Researcher: A lone tryptophan sits among the strands and loops of this site, on a thioesterase domain-containing protein from Alphaproteobacteria. The binder is a nanobody, numbered sequentially like the target rather than by an antibody scheme.

The target: MSDAAEIRMDAGALNAFLHRAFPEVDPEQMPQVLEVEAGRALLKLPYASRQLRPGGVISGPTMMSLADTAAYAMILARIGEVALSVTTSLNIHFLRGCKPGDLYAEATLLKLGRRIATVDVLMWTQGRERAAAKATVAYAIP

The starting design: EVQLVESGGGVVQPGGSLRLSCVASRIAVSRLVLAWYRQTPGNQRDWLAYISRRLFLNYADSVKGRFTVSRDNAKNTVYLQMNSLRPEDTALYYCRDVTHNYWGQGTLVTVSS

Here is the predicted structure of the unmutated complex.
């Protein structure tokens, strides 16, 4: 019973995997896994000025990329290092302008099926109650 | 409603050590994700370190090996132990609750000969 919800990769294992899987990404600009639970993960994307769009807010593409990585990390935490899991959909709602700062992403596992996993991702720089975006991300598991 | 108060700043010579404290109130420190930042005049606040609720620690490269974060739940406090201090470590040091976006008032560290 206890192993059914067991985490297969903790935050350290996920961070190590992400660095290996994306070797061309600057380690200081790589999203970092801060917390992992059976249904939840917290990540941070360190702020960099290249993330900004005209108007001085963090861009939609930056938030989409982080949402995808957060969902991936959440899924791999539960199923292990299945690197060939791939995004099949991402739907995102931009709730307010994303002020500059370290961008946090909280992934919540909605469904983990044999072939499809679905994850919600809430993102903020100014605290969870003032989230900048919310995404729903689906992954195909090989 | 979380309040964070930094203390322990002061003047220290190069190569010295200093321990900063971040005392939380109204919420148990074990329920917070806290980060240390520092700021020099005219610059943005630079991230230094994180401590997660499950004691995952991460450090900026500029301080890795010299700075250490720890947590004491009984005192509701997170510490930043700073060793081998250099003049470039002179800054105002902040702790932050990243989930609720609360900042302390800062504590000044000056490293000079």
């Amino acid at each position: 019973m206890s192993d059914a919800a067991e985490i297969r990769m903790d935050a350290g294992a996920l961070n190590a995997f992400l660095h290996r899987a994306f070797p061309e990404v600057d380690p200081e600009q790589m999203p970092q896994v801060l917390e992992v639970e059976a249904g939840r993960a917290l990540l941070k994307l360190p702020y960099a000025s290249r993330q900004l769009r005209p108007g001085g807010v963090i861009s939609g593409p930056t938030m989409m990329s982080l949402a995808d990585t957060a969902a991936y990390a959440m899924i791999l935490a539960r199923i292990g290092e299945v690197a060939l899991s791939v995004t099949t959909s991402l739907n995102i709602h931009f709730l307010r302008g994303c002020k500059p700062g370290d961008l946090y992403a909280e992934a919540t596992l909605l469904k983990l099926g044999r072939r499809i996993a679905t994850v919600d991702v809430l993102m903020w720089t100014q605290g969870r109650e003032r989230a900048a975006a919310k995404a729903t991300v689906a992954y195909a598991i090989p | 409603e979380v309040q964070l108060v930094e203390s322990g700043g002061g003047v220290v010579q190069p190569g010295g050590s200093l321990r900063l404290s971040c005392v939380a109130s109204r919420i148990a420190v074990s329920r917070l994700v806290l980060a240390w930042y520092r700021q020099t005049p005219g610059n943005q606040r630079d991230w230094l370190a994180y401590i997660s609720r499950r004691l995952f620690l991460n450090y900026a490269d500029s301080v890795k090996g010299r700075f250490t974060v720890s947590r004491d739940n009984a005192k509701n406090t997170v510490y930043l132990q700073m060793n081998s201090l250099r003049p470039e470590d002179t800054a105002l040091y902040y702790c932050r609750d990243v989930t609720h976006n609360y900042w302390g008032q800062g504590t000044l560290v000056t490293v000079s000969s």

Modeller: Every structure and binding change here comes from computation, with nothing measured at the bench. Each candidate is built on, and compared with, the best design so far, called the reference.

Researcher: Tyr50Ile, in the binder's CDR2: keep or toss?

Modeller: Keep; predicted binding improves, and this becomes the reference. Tyrosine rests against target Leu34, while isoleucine touches both Leu34 and Tyr104. A branched aliphatic side chain may suit that hydrophobic patch. Elsewhere, binder Val33 picks up target Leu42, and binder Tyr37 loses its hydrogen bond to target Asp102.

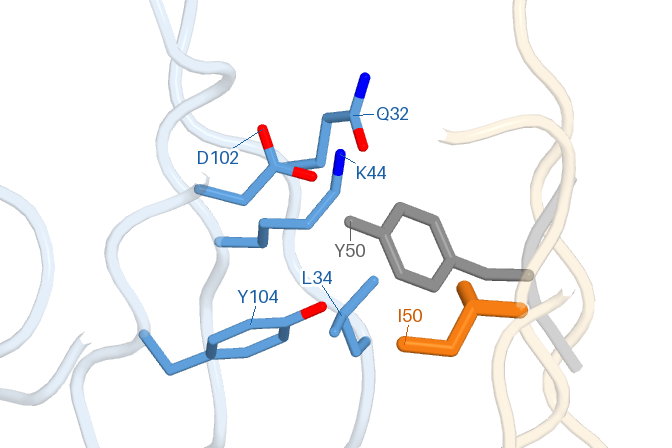
Tyr50Ile near target Leu34 and Tyr104, with the old side chain gray, the new one orange and target residues blue. Dashes in these pictures mark polar contacts in a single prediction; some don't hold up in repeat predictions, and the text doesn't count them.

Researcher: Does the CDR3 candidate Val98Leu/Thr99Tyr lose affinity?

Modeller: Yes, predicted affinity is lost, so the reference stands. Leu98 keeps valine's contact with target Tyr104 and its backbone hydrogen bond to Trp124, the site's tryptophan. Tyr99 retains threonine's contacts with target Arg128, adds Leu42 and Trp124, and hydrogen-bonds to Glu106. These richer contacts don't explain the decline.

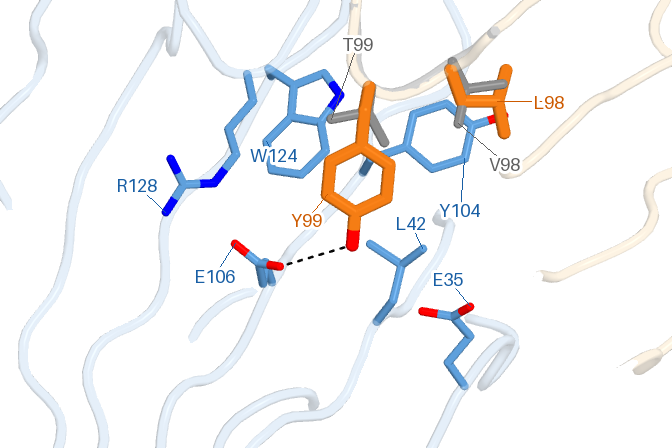
Val98Leu/Thr99Tyr beside target Tyr104, Glu106, Trp124 and Arg128.

Researcher: How does Ser52Asp/Arg53Leu stack up against the reference?

Modeller: Far behind it on predicted binding. In the reference, both CDR2 residues meet target Glu35: Ser52 lies against it, and Arg53 forms a salt bridge and a backbone hydrogen bond. The candidate cannot be placed reliably. Adding an acid beside that glutamate while removing its positive partner is a plausible cause.

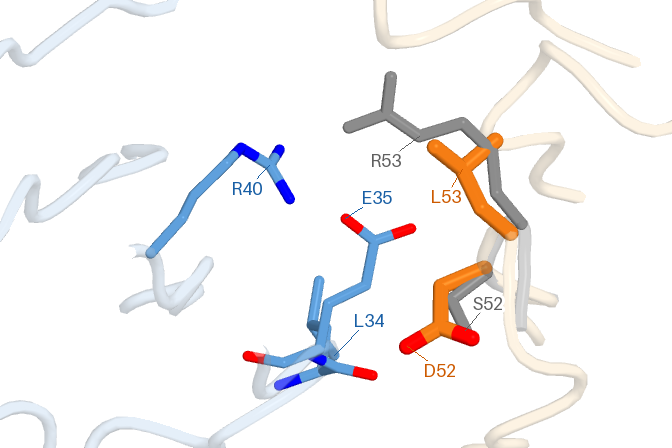
Ser52Asp/Arg53Leu laid onto the reference pose, near target Glu35 and Arg40.

Researcher: Does Ser52His improve complementarity at the interface?

Modeller: No, modelled binding worsens sharply, and no dependable arrangement emerges. Serine fits against target Glu35, and I infer that an imidazole ring needs more room than that spot offers.

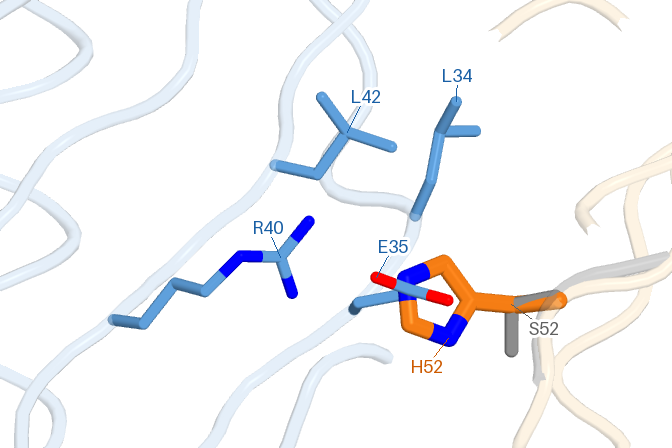
Ser52His on the reference pose, beside target Leu34 and Glu35.

Researcher: Say what Phe56Tyr/Arg96Ser/Val98Tyr does to the interaction.

Modeller: It is predicted to loosen it greatly. In the reference, CDR2's Phe56 covers target Ala11, Val33 and Leu34, CDR3's Arg96 hydrogen-bonds to the target backbone at Thr125, and Val98 sits against target Tyr104. The new contacts are uncertain. Serine may be too short to replace arginine, or either tyrosine may fit poorly.

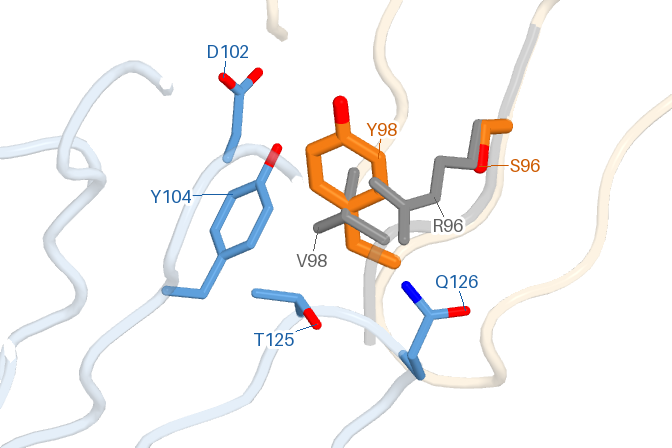
Arg96Ser and Val98Tyr on the reference pose, near target Tyr104 and Thr125.

Researcher: Does Phe56Tyr/Val98Leu/Thr99Tyr make this a better binder?

Modeller: No, a worse one by prediction. Tyr56 keeps target Ala11 but trades Val33 and Leu34 for Glu35, and binder Asn58 loses its hydrogen bond to target Gln32. Leu98 preserves valine's contacts, while Tyr99 adds packing and hydrogen bonds to target Arg40 and Glu106. The CDR2 losses may matter, but the CDR3 pair also falls behind without Phe56Tyr.

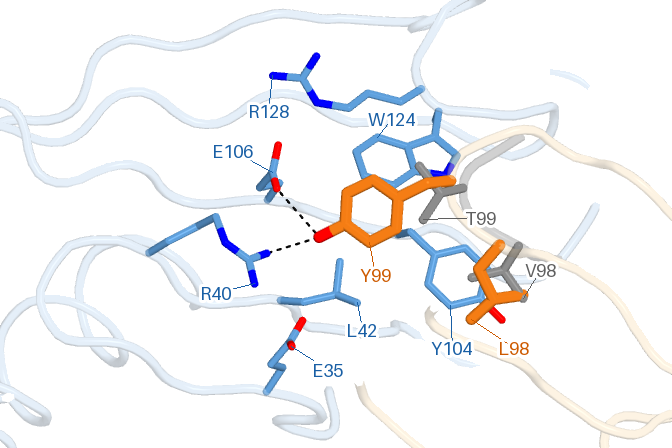
Val98Leu and Thr99Tyr among target Arg40, Tyr104, Glu106 and Trp124.

Researcher: Ser52Tyr/Phe56Tyr: keep or toss?

Modeller: Toss; computed binding is far worse. With no trustworthy placement, I can't say what replaces serine's contact with target Glu35 or phenylalanine's hydrophobic contacts. Crowding at binder position 52 would agree with the histidine result, though Phe56Tyr may contribute.

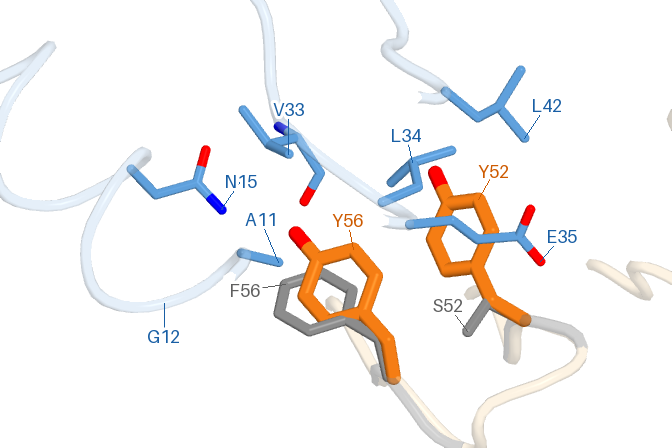
Ser52Tyr/Phe56Tyr on the reference pose, near target Ala11, Leu34 and Glu35.

Researcher: Does the Arg53Asn candidate lose affinity?

Modeller: Yes, the predicted loss is large, and the binder's position becomes uncertain. Arg53 pairs with target Glu35 despite lying near the target's positive Arg40. Asparagine is shorter and neutral, so the salt bridge appears to be worth more than any relief from that repulsion.

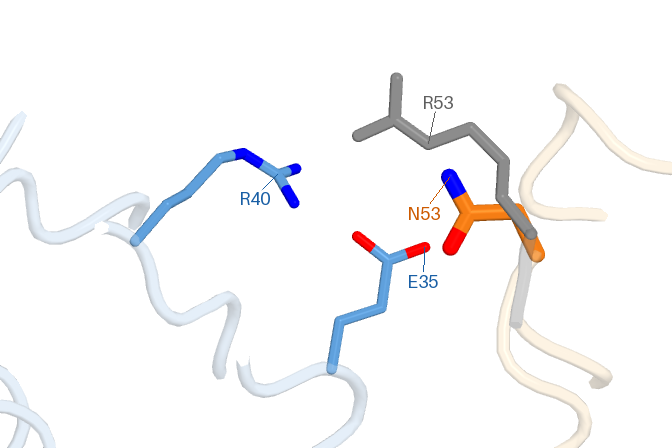
Arg53Asn with target Glu35 and Arg40.

Researcher: How does Asn58Trp compare with the reference?

Modeller: Roughly level in predicted binding, so the reference still carries only Tyr50Ile. This CDR2 asparagine hydrogen-bonds to target Gln32, whereas tryptophan lies against Gln32 and Asn15. Broader packing seems to offset the missing polar bond.

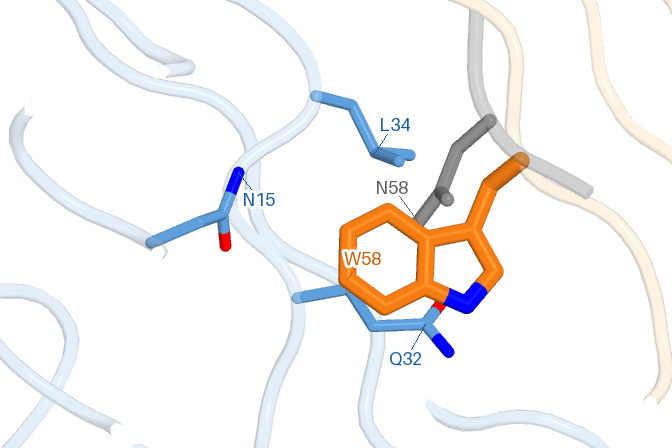
Asn58Trp beside target Asn15 and Gln32.

Researcher: Does Phe56Asn/Thr99Glu/Asn101Thr improve complementarity?

Modeller: Yes, predicted binding improves, and all three substitutions enter the reference. Asn56 exchanges hydrophobic packing for a hydrogen bond to the backbone of target Leu34. Glu99 keeps the contacts with target Arg128, reaches Trp124 and forms a salt bridge with Arg40, although the target's acidic Glu35 and Glu106 are close. In CDR3, Thr101 still touches target Gln126, and adds Arg130 and hydrogen bonds to Glu129.

Elsewhere, binder Tyr37 regains its bond to target Asp102, while binder Asn58 loses its bond to target Gln32. The new polar pairings may explain the gain, but this candidate doesn't separate them.

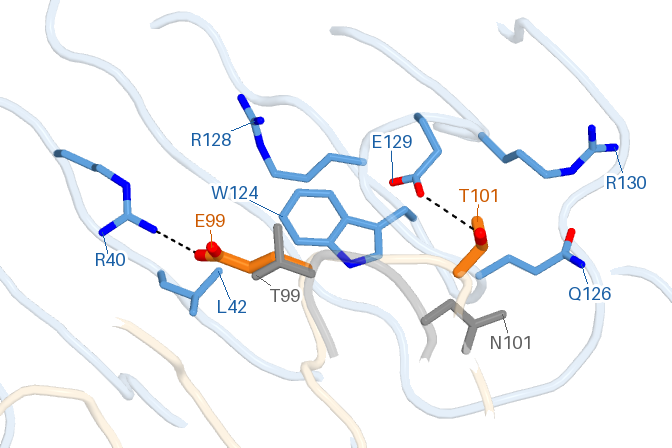
Thr99Glu and Asn101Thr near target Arg40, Trp124, Arg128 and Glu129.

Researcher: Say what Ile50Thr/His100Tyr does to the interaction.

Modeller: Nothing notable; the modelled interaction holds, and the reference stays. Thr50 only grazes target Leu34, where isoleucine sits against it. In CDR3, histidine merely brushes the target loop, while Tyr100 settles against its Glu129. A loss and a gain may cancel, or neither may matter much.

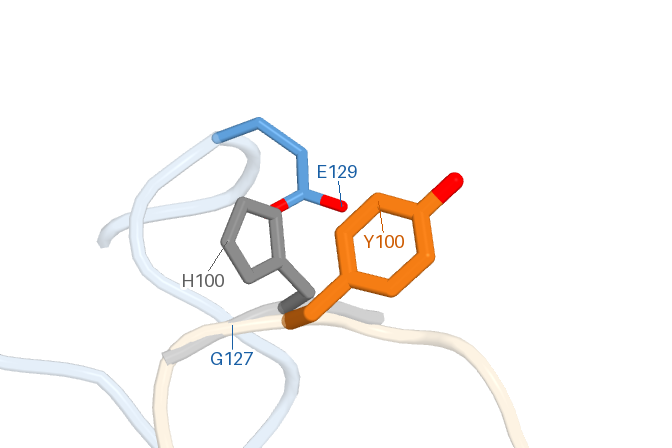
His100Tyr beside target Gly127 and Glu129.

Researcher: Is the binder better with Ser52Arg/Val98Leu/Glu99His?

Modeller: No, it is predicted to be much worse, with no reliable docking to inspect. Arginine puts a long side chain where serine meets target Glu35, leucine enlarges the residue facing target Tyr104, and histidine removes the acid paired with target Arg40. Any of these could contribute.

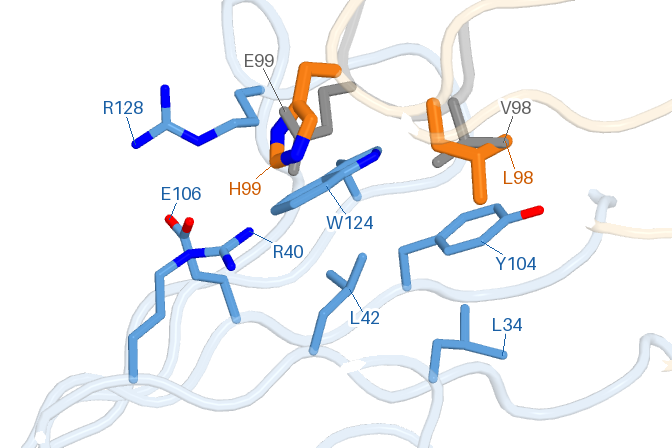
Val98Leu and Glu99His on the reference pose, near target Arg40, Tyr104 and Trp124.

Researcher: Thr101Asn: keep or toss?

Modeller: Either. Predicted binding is about the same, and the reference retains threonine. Asparagine gives up target Glu129 and Arg130 but hydrogen-bonds to the backbone of Gln126, with some contacts shifting elsewhere. Because this reverses one part of Phe56Asn/Thr99Glu/Asn101Thr, that gain probably owes more to Asn56, Glu99 or both.

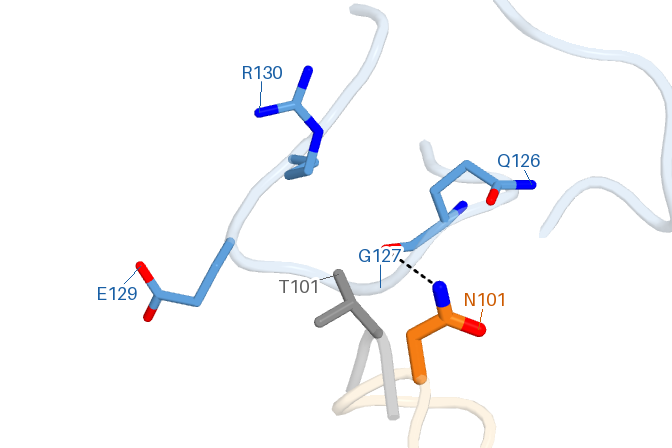
Thr101Asn with target Gln126, Glu129 and Arg130.

Researcher: Does Val98Tyr alone cost affinity?

Modeller: Yes, expected affinity falls steeply, and the complex has no convincing geometry. Valine nestles against target Tyr104 while its backbone bonds to Trp124. With the chains that close, a large aromatic ring probably cannot fit. This substitution could also account for the Phe56Tyr/Arg96Ser/Val98Tyr result.

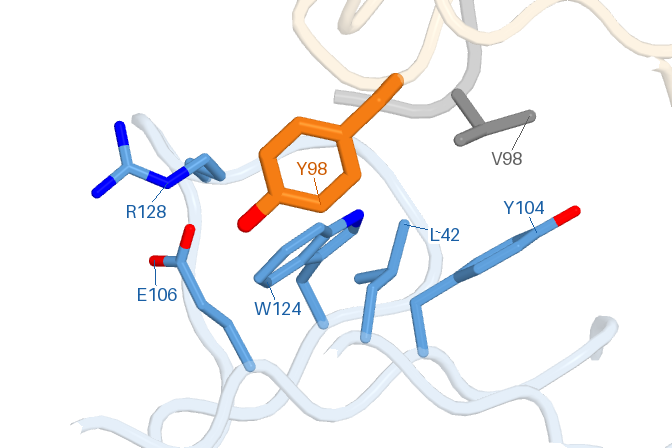
Val98Tyr on the reference pose, near target Leu42, Tyr104 and Trp124.

Researcher: Where does Ser52Tyr/Arg96Lys/Glu99Arg stand against the reference?

Modeller: Far behind on computed binding, and too uncertain in position to assign contacts. Tyrosine again adds bulk beside target Glu35. Lysine keeps Arg96's charge but may not reproduce its bonds to the target backbone at Thr125 and Gln126. Arg99 would face target Arg40 with a like charge in place of a salt bridge. Their effects can't be separated.

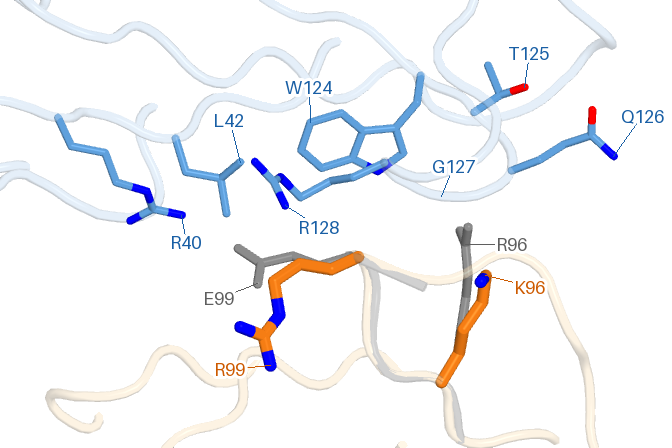
Arg96Lys and Glu99Arg on the reference pose, near target Arg40, Thr125 and Gln126.

Researcher: Does Ile50Tyr/Ser52Thr improve the fit to the target?

Modeller: Yes, predicted binding improves, and this becomes the reference. Tyr50 contacts target Leu34, as isoleucine does. Thr52 keeps serine's contact with target Glu35 and also reaches Leu34, while binder Arg96 and Thr101 lose contacts with target Gln126. Threonine's extra methyl may fill a space too small for larger residues. Isoleucine's earlier lead over tyrosine points toward Thr52, but the background has changed and neither substitution is isolated here.

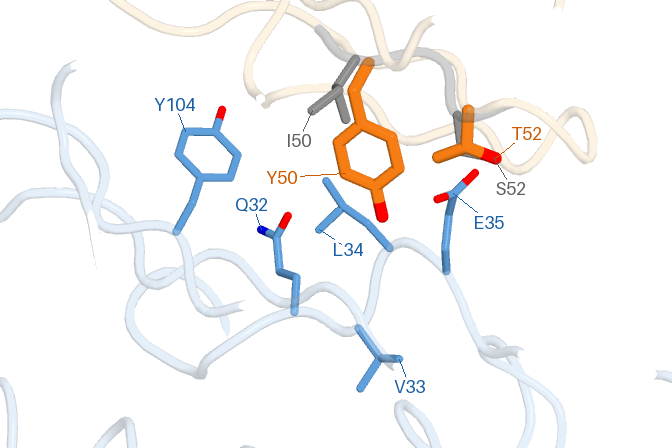
Ile50Tyr/Ser52Thr beside target Leu34, Glu35 and Tyr104.

Researcher: Which design ranks best overall?

Modeller: That one, with predicted binding far better than the start and a confidently modelled interface. Position 50 is tyrosine again, so the net change is Ser52Thr/Phe56Asn/Thr99Glu/Asn101Thr.

Its sequence: EVQLVESGGGVVQPGGSLRLSCVASRIAVSRLVLAWYRQTPGNQRDWLAYITRRLNLNYADSVKGRFTVSRDNAKNTVYLQMNSLRPEDTALYYCRDVEHTYWGQGTLVTVSS

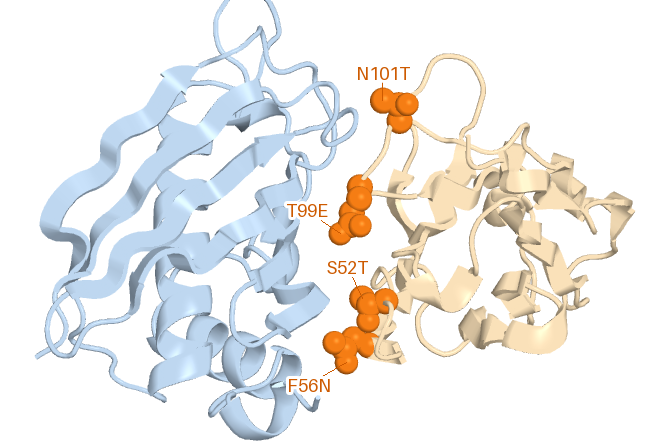
The whole final complex, with the target pale blue, the binder pale orange and side chains that differ from the start as orange spheres.

Researcher: What does this target want from a binder?

Modeller: The predictions favor two anchoring regions. Against target Leu34 and Glu35, they favor a CDR2 with small serine or threonine at 52, arginine at 53 for the salt bridge, and tyrosine or isoleucine at 50. Against target Tyr104 and Trp124, they favor a compact valine at CDR3 position 98, with backbone hydrogen bonds holding the loop close. Binder Asn56 and Glu99 are favored together, one bonding to the target backbone and the other pairing with target Arg40. Binder Arg96 also holds the target backbone, though its own contribution is untested, while positions 58, 100 and 101 appear more tolerant.

The predictions argue against bulky residues at binder position 52, removing the positive charge at 53, and tyrosine at 98. They also disfavor Val98Leu/Thr99Tyr despite its extra contacts, so a fuller interface alone is no reason to expect tighter binding.